# Nanobody variants against a DUF2237 domain-containing protein

A phenylalanine on a surface loop is the most distinctive residue of this site, and the starting nanobody surrounds it with side chains from its framework and binding loops (CDRs). The target is a DUF2237 domain-containing protein from Dikarya. Every structure and binding outcome described here is computed rather than measured.

Target sequence: MSKSLNVFKQPLTLHSTTPLTGYLRTGYCEVPASDFGNHAIAAEVTEEFLDFTAKQGNDLRPIPGMKGGCKWCLCASRWLEAFEARERDPSGEKIVPKVWLSATNEKALGKVRLEDLRAFAVDGKE

Starting nanobody: EVQLVESGGGLVQPGGSLTLSCAASGFTFSLYDMAWYRQAPGKKRELVAGVSPDGDTSYMDSVKGRFTISRDNAKNSVYLQMNSLRAEDTAVYYCAARDHILPRPEFDYWGQGTLVTVSS

In silico complex, binder last:
């Protein structure tokens, strides 16, 4: 169980152990001081996101097992980059990873608005 | 071959300033997190400051407001501006780099270090 808080100021929930994700490799999107990249967003990536972010210099495919459908703790600014590009990219909203708000670290809110995350949330859409 | 070469260390009086530089080669600098660590005699090595490829920074509490990390991707260099230096800042300072793609605490490459001595 994580002592970090999610975007609702509640205990951060587990994101994934298959693949084992998170900066500390605990399955939680923990963001300690040494995580300069702010890997706070509990995402489920798409093939379209992986192609898009690779074109932006963030090629995740070398990570073993990385493919569309994988859960991963994403850098908040890379999620935002896809979100902001969604209307001009040929793949549209498919480039934006879905998110699990309960597993997304509150530190994501330093980069991304909660309402924008809600638009792509699997949980807590209401 | 990866190389991280620190420079700029030296002897300085309390309240003084120094700028540390680290020149990097042998890897795609723009894809790496860069950091400064320090180790004082008898102490464990500790993170001082770090900067991501996207320019996001982090600082240890005792240096916030006094130290500034920056990077210049065109020059493959990272810098640490140290102001208002104190005796407790005396340490060997190390430049470190890690691949940003696999987020984790461990750093892949380390420099040989540069000594900073703050002497009253």
């Amino acid at each position: 169980m994580s002592k970090s808080l999610n975007v609702f100021k509640q205990p951060l929930t587990l994101h994934s152990t298959t693949p084992l994700t998170g900066y500390l490799r605990t399955g939680y999107c923990e963001v300690p001081a040494s995580d300069f990249g702010n890997h706070a967003i509990a995402a489920e990536v798409t093939e379209e996101f992986l192609d898009f972010t690779a074109k932006q210099g963030n090629d995740l495919r070398p990570i073993p097992g990385m493919k569309g459908g994988c859960k991963w703790c994403l850098c908040a600014s890379r999620w935002l980059e896809a979100f902001e590009a969604r209307e001009r990219d040929p793949s549209g909203e498919k480039i934006v990873p879905k998110v699990w708000l309960s597993a997304t670290n509150e530190k994501a809110l330093g980069k991304v608005r909660l309402e924008d995350l809600r638009a792509f949330a699997v949980d807590g859409k209401e | 071959e990866v190389q991280l070469v620190e420079s700029g260390g030296g002897l300085v009086q309390p309240g003084g300033s120094l700028t540390l530089s680290c020149a990097a080669s042998g890897f795609t600098f723009s894809l790496y997190d860069m950091a400064w660590y320090r180790q004082a005699p008898g102490k464990k090595r500790e993170l001082v400051a770090g900067v991501s490829p996207d320019g996001d920074t982090s600082y240890m509490d005792s240096v916030k407001g006094r130290f500034t990390i920056s990077r210049d991707n065109a020059k493959n260099s990272v810098y640490l501006q140290m102001n208002s230096l104190r005796a407790e800042d005396t340490a060997v300072y190390y430049c470190a780099a890690r691949d940003h793609i696999l987020p984790r605490p461990e750093f892949d490459y380390w420099g040989q270090g540069t000594l900073v001595t703050v002497s009253s």

Numbering runs sequentially along each chain and follows no antibody scheme. The phenylalanine is target Phe36. Nearby, the binder's CDR3 meets target loop residues including Tyr23 and His39, while CDR2 reaches a target helix at Ser77 and Arg78. Each mutant is built on the template, meaning the best design so far.

## 1. P103L

Binder Pro103, in CDR3, rests against target Tyr23 and His39, and its backbone hydrogen-bonds to target Arg25. With leucine here, the mutant scores below the template. No reliable pose emerges, but proline's ring may help hold the loop in shape.

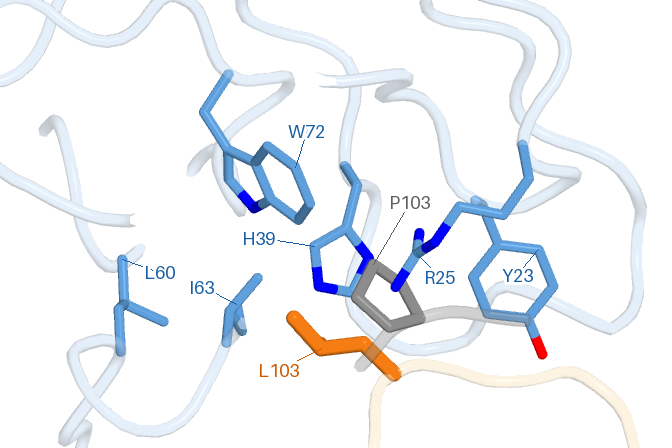
P103L, with the old side chain in gray, the new one in orange and target residues, including Tyr23, Arg25 and His39, in blue. Only one of the repeated predictions is pictured each time, with dashes for its possible hydrogen bonds; a bond that most other predictions lack is treated as absent in the text.

## 2. R98K and P105G

In CDR3, Arg98 lies against target Tyr23 and hydrogen-bonds to it and to the backbone of target Ser34, while Pro105 contacts target Tyr23 and Leu24. Predicted binding is weaker with lysine and glycine, and the binder's placement is uncertain. Lysine may fail to bridge arginine's partners, or glycine may loosen the loop.

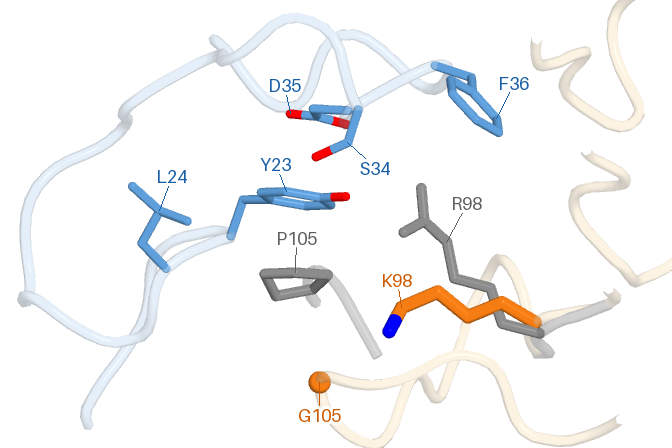
R98K and P105G, laid onto the template's pose near target Tyr23, Leu24 and Ser34.

## 3. D54M and D56G

These replacements remove two CDR2 charges. Asp54 hydrogen-bonds to target Ser77 and forms a salt bridge with target Arg78, and Asp56 pairs with target Lys111. The modelled interface improves, and this mutant becomes the template.

Met54 lies along target Ser77, Arg78 and Glu81, while Gly56 only grazes target Phe36. Packing against the helix may be worth more than salt bridges that compete with water, although either replacement could be responsible.

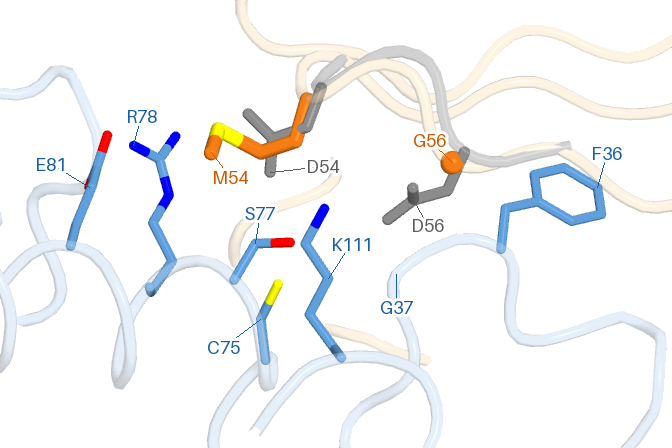
D54M and D56G with target Phe36, Ser77, Arg78, Glu81 and Lys111.

## 4. D33L and L102F

Asp33 in CDR1 sits against target Phe36, and Leu102 in CDR3 touches target Ile63. Changing them to leucine and phenylalanine has a strongly negative predicted effect. The model yields no dependable pose, so contacts cannot explain the loss.

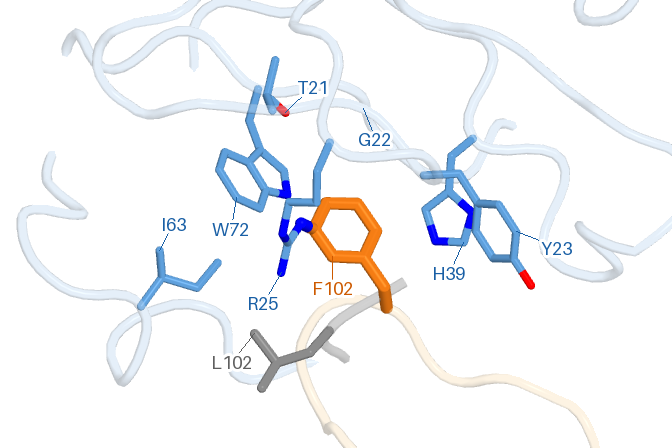
L102F among target residues including Tyr23, Arg25, Ile63 and Trp72.

## 5. D33V and G50N

Valine replaces binder Asp33 beside target Phe36, and asparagine replaces CDR2 Gly50, which just brushes the same ring. This mutant scores far below the template and cannot be placed with confidence. A branched residue at 33 or an added side chain at 50 may crowd the phenylalanine.

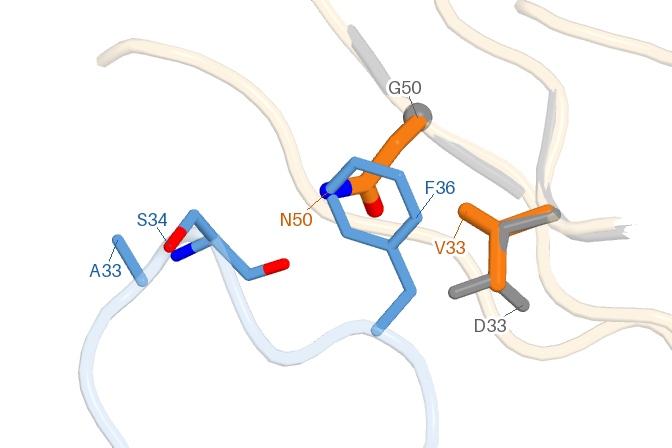
D33V and G50N, superimposed on the template's pose beside target Ala33, Ser34 and Phe36.

## 6. S52N and I101L

Ser52 in CDR2 borders target Phe36, and Ile101 in CDR3 contacts target Asn58, Leu60 and Ile63. With asparagine and leucine in their places, the modelled interface deteriorates sharply.

Asn52 hydrogen-bonds to the backbone of target Phe36, and binder Pro103 picks up contact with target Tyr23, but Leu101 merely skims target Asp59. The new contacts apparently do not repay the packing lost at the replaced positions.

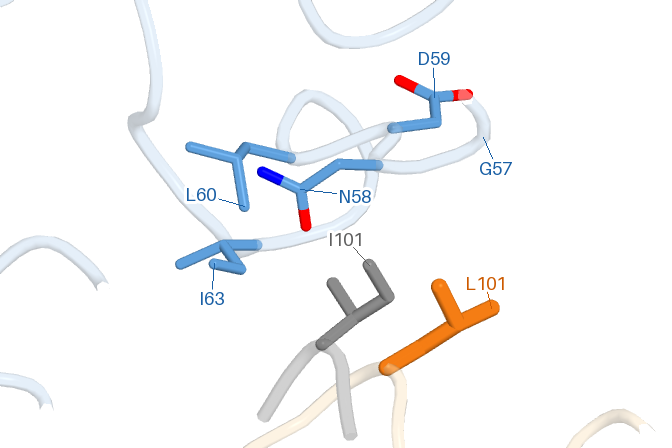
I101L beside target Asn58, Asp59, Leu60 and Ile63.

## 7. D33F and L102N

Binder Asp33, next to target Phe36, becomes aromatic, while binder Leu102, next to target Ile63, becomes polar. Predicted binding is much weaker, and the pose is unresolved. A second ring may not fit beside Phe36, though losing leucine's nonpolar contact could also account for the result.

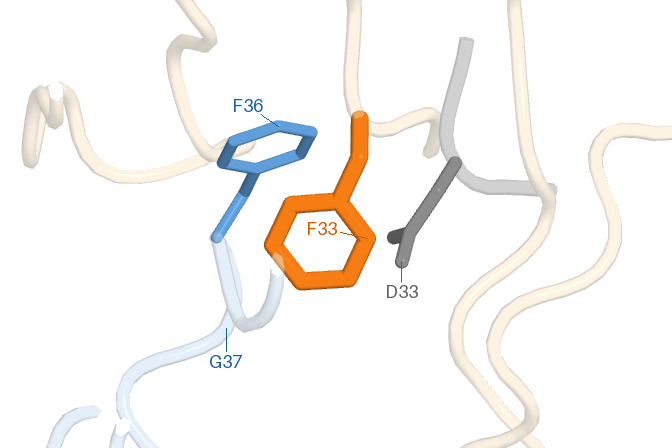
D33F with target Phe36 and Gly37.

## 8. M34Y

Tyrosine replaces Met34, a CDR1 residue in only marginal contact with target Phe36. The predicted effect is about neutral, and the template keeps methionine. Tyr34 is just as peripheral, probably because this side chain faces into the nanobody.

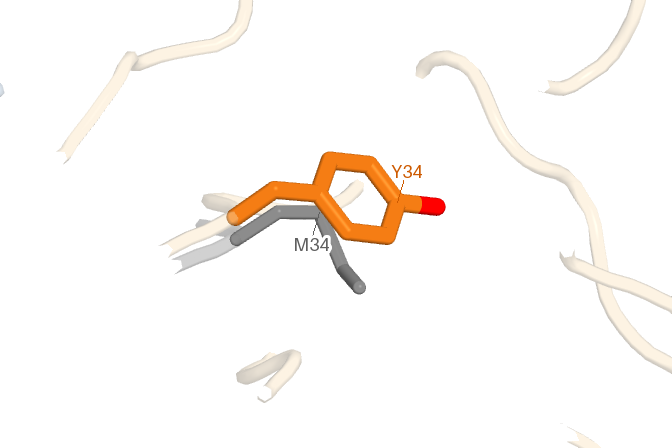
M34Y, with no target residue close enough to be drawn.

## 9. P103I

Isoleucine replaces binder Pro103, which in this template touches target His39 and makes a backbone hydrogen bond to target Arg25. The mutant scores far below the template.

Ile103 keeps that bond and contacts target Tyr23, His39 and Trp72. Its neighbour Leu102 gains a backbone bond to target Arg25 but leaves target Ile63. As leucine also fares poorly at 103, the loop shape set by proline seems to matter more than added contact.

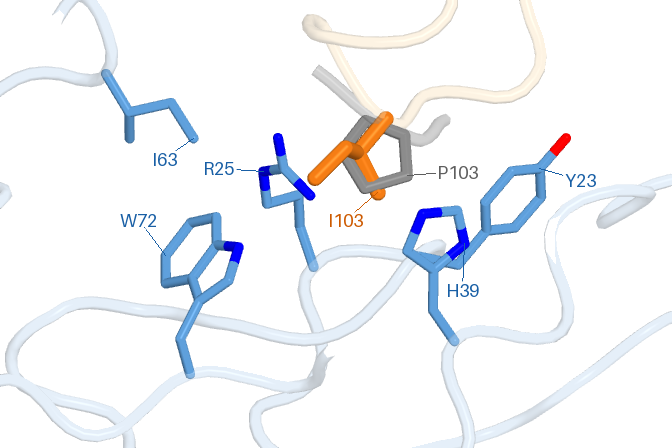
P103I surrounded by target Tyr23, Arg25, His39, Ile63 and Trp72.

## 10. R104K

Arg104 in CDR3 hydrogen-bonds to target Tyr23 through its backbone, and lysine preserves its charge. The predicted effect is negative. The backbone bond survives and binder Pro103 gains contact with target Tyr23, so the contacts offer no clear explanation.

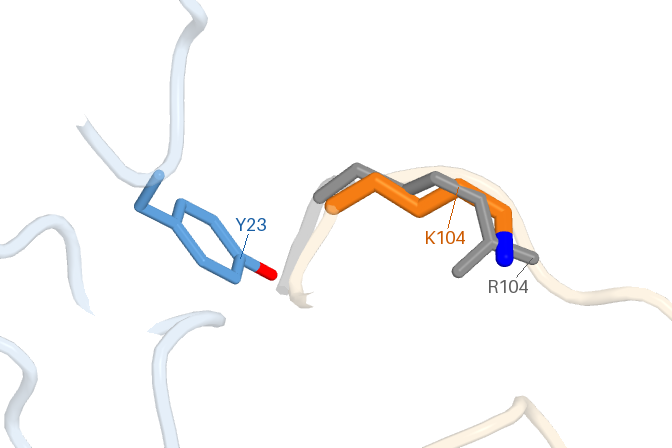
R104K next to target Tyr23.

## 11. D99Y and I101P

Both replacements fall in CDR3, where Asp99 has no lasting target contact and Ile101 meets target Asn58, Leu60 and Ile63. Predicted binding is stronger, and both are carried into the template.

Tyr99 likewise finds no consistent partner, and Pro101 retains only target Asn58, while binder His100 gains a hydrogen bond to target Arg78. Proline may stiffen the loop in a useful shape, but its share cannot be separated from that of Tyr99.

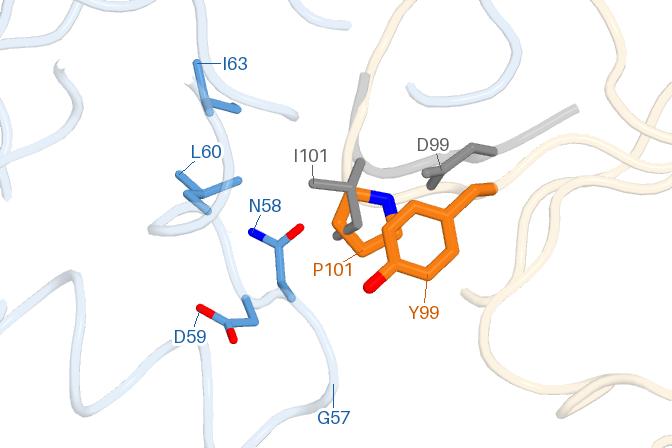
D99Y and I101P, with target Asn58, Asp59, Leu60 and Ile63.

## 12. A35D and P101Y

Aspartate replaces CDR1 Ala35, which touches target Phe36, and tyrosine replaces binder Pro101, which touches target Asn58. The modelled interface deteriorates severely, leaving no trustworthy pose. Burying a charge against an aromatic ring is a plausible cost, as is exchanging a compact proline for a bulky residue.

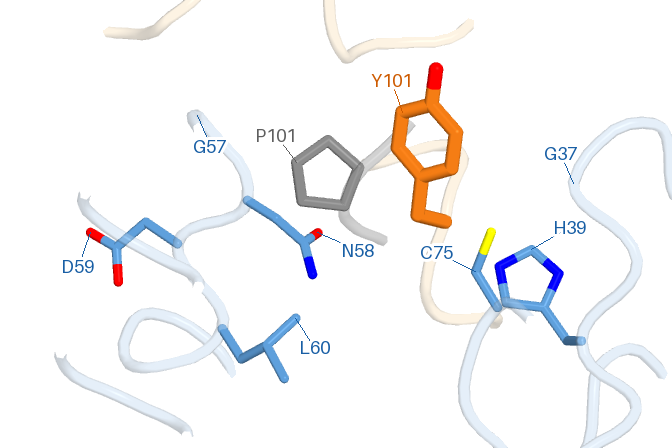
P101Y near target His39, Asn58, Asp59 and Leu60.

## 13. H100A

Alanine replaces His100 in CDR3, removing the side chain of a residue that hydrogen-bonds to target Arg78. The mutant scores above the template and takes its place.

Ala100 makes only glancing contact with target His39, so new contacts do not explain the gain. Histidine may cost more in crowding or lost hydration than its hydrogen bond returns.

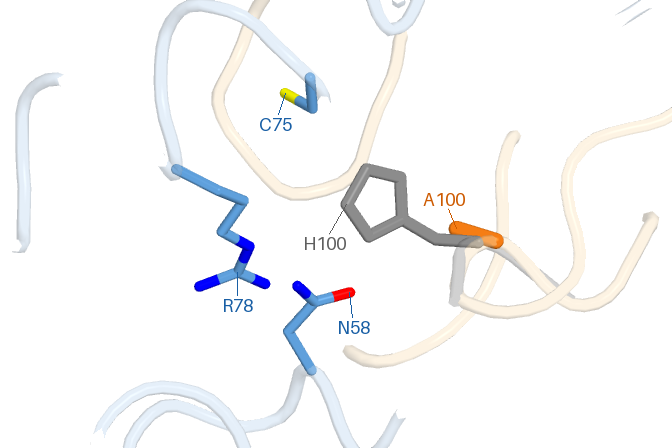
H100A with target Asn58, Cys75 and Arg78.

## 14. D33Y and R104D

Binder Asp33, against target Phe36, becomes tyrosine, and binder Arg104, whose backbone bonds to target Tyr23, reverses its charge. Predicted binding is far weaker, and the model settles on no clear arrangement. Crowding at 33 would fit the earlier mutants, but even lysine is unfavorable at 104, so both may contribute.

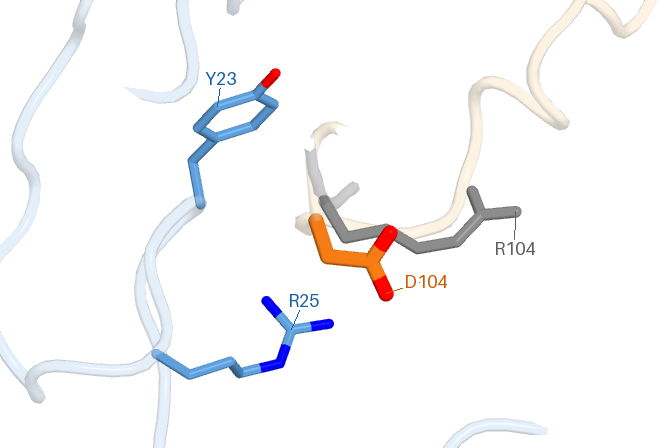
R104D, overlaid on the template's pose near target Tyr23 and Arg25.

## 15. M54G and P103I

Glycine replaces binder Met54, which lies on target Ser77 and Arg78, and isoleucine replaces binder Pro103, which meets target Arg25 and His39. The predicted effect is strongly negative.

Gly54 loses steady contact with the target. Ile103 again reaches target Tyr23, His39 and Trp72, and both its backbone and that of binder Leu102 bond to target Arg25. Since P103I alone causes a large drop in an earlier template, the cost of losing methionine remains unclear.

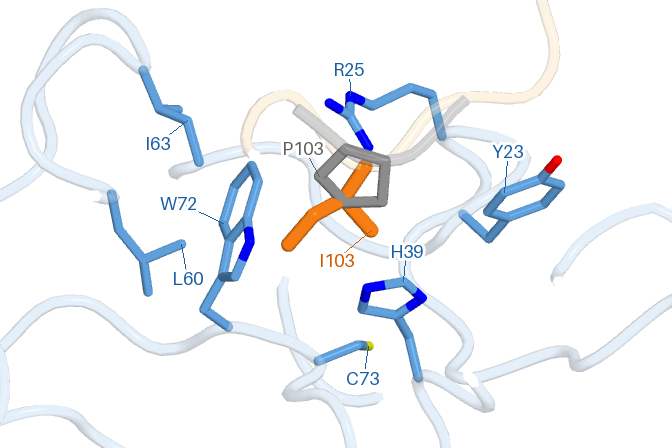
P103I with target residues including Tyr23, Arg25, His39 and Trp72.

## 16. R98P and P105G

Proline replaces binder Arg98, the link between target Tyr23 and Ser34, and glycine replaces binder Pro105, which leans on the same tyrosine. This mutant scores far below the template and has no convincing pose. Proline cannot supply arginine's side-chain hydrogen bonds and may distort the base of CDR3, though P105G, shared with mutant 2, could also be at fault.

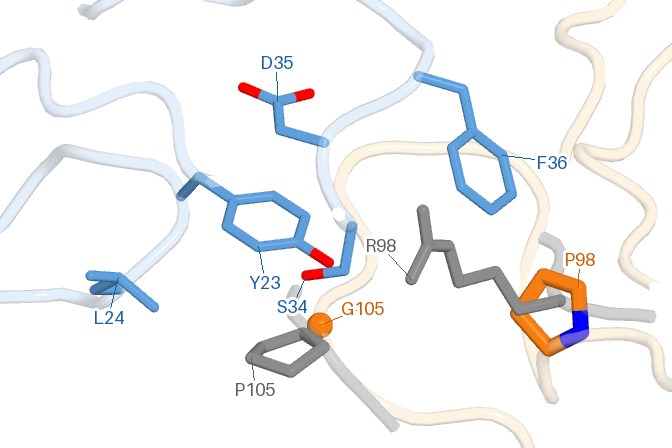
R98P and P105G, placed on the template's pose beside target Tyr23, Leu24 and Ser34.

## 17. L31G and A100S

Leu31 in CDR1 rests on target Gly57, and Ala100 in CDR3 lightly brushes target His39. With glycine and serine, the modelled interface deteriorates, and the template stands.

Gly31 has no stable target contact, while Ser100 stays at the edge of target His39. Lost leucine packing is the simplest reading, although a polar group at 100 may also be unfavorable.

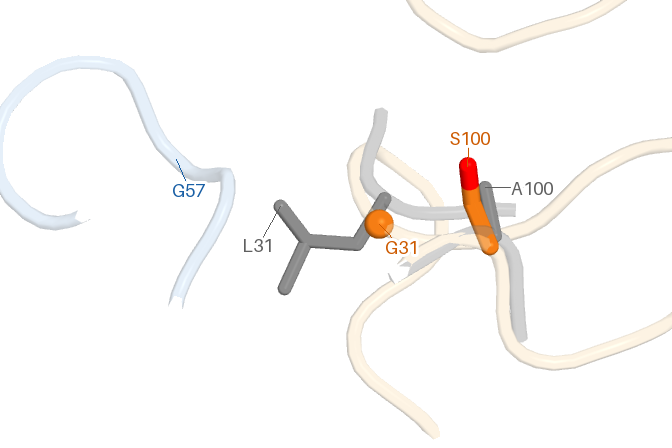
L31G and A100S, shown with target Gly57.

## The best design and what the target favors

Mutant 13 is the best overall and scores far above the starting nanobody, with a confidently modelled interface. It carries D54M, D56G, D99Y, H100A and I101P.

Final sequence: EVQLVESGGGLVQPGGSLTLSCAASGFTFSLYDMAWYRQAPGKKRELVAGVSPMGGTSYMDSVKGRFTISRDNAKNSVYLQMNSLRAEDTAVYYCAARYAPLPRPEFDYWGQGTLVTVSS

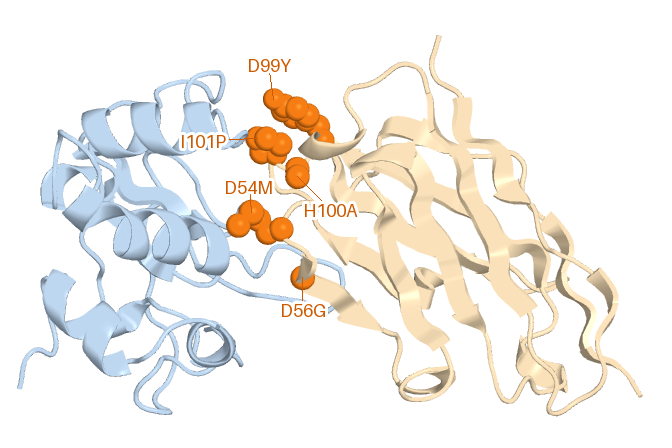
The whole final complex, with the target in pale blue, the binder in pale orange and side chains that differ from the start as orange spheres.

The predictions favor a close-fitting pocket around target Phe36, formed by the binder's small Asp33, Ala35, Ser52 and Ser58 and its nonpolar Leu47 and Phe107. Ser58 also hydrogen-bonds to the backbone of target Ala33. Every mutant that puts a hydrophobic residue at binder position 33, a charge at 35, or asparagine at 50 or 52 scores far lower, although each carries a second replacement.

Around target Tyr23, Arg25 and His39, the models prefer binder Arg98 for its bridging hydrogen bonds, together with Pro103, Arg104 and Pro105. The evidence is most direct at 103 and 104, where single replacements argue against larger aliphatic residues and lysine, respectively.

Elsewhere on the binder, the predictions favor methionine at 54 against the target helix with glycine at 56, in preference to two aspartates. They also favor Tyr99 with Pro101, a small alanine at 100 and, more tentatively, leucine at 31. Across these models, keeping the pocket's fit and the CDR3 prolines appears a better guide than adding hydrogen bonds or contact area.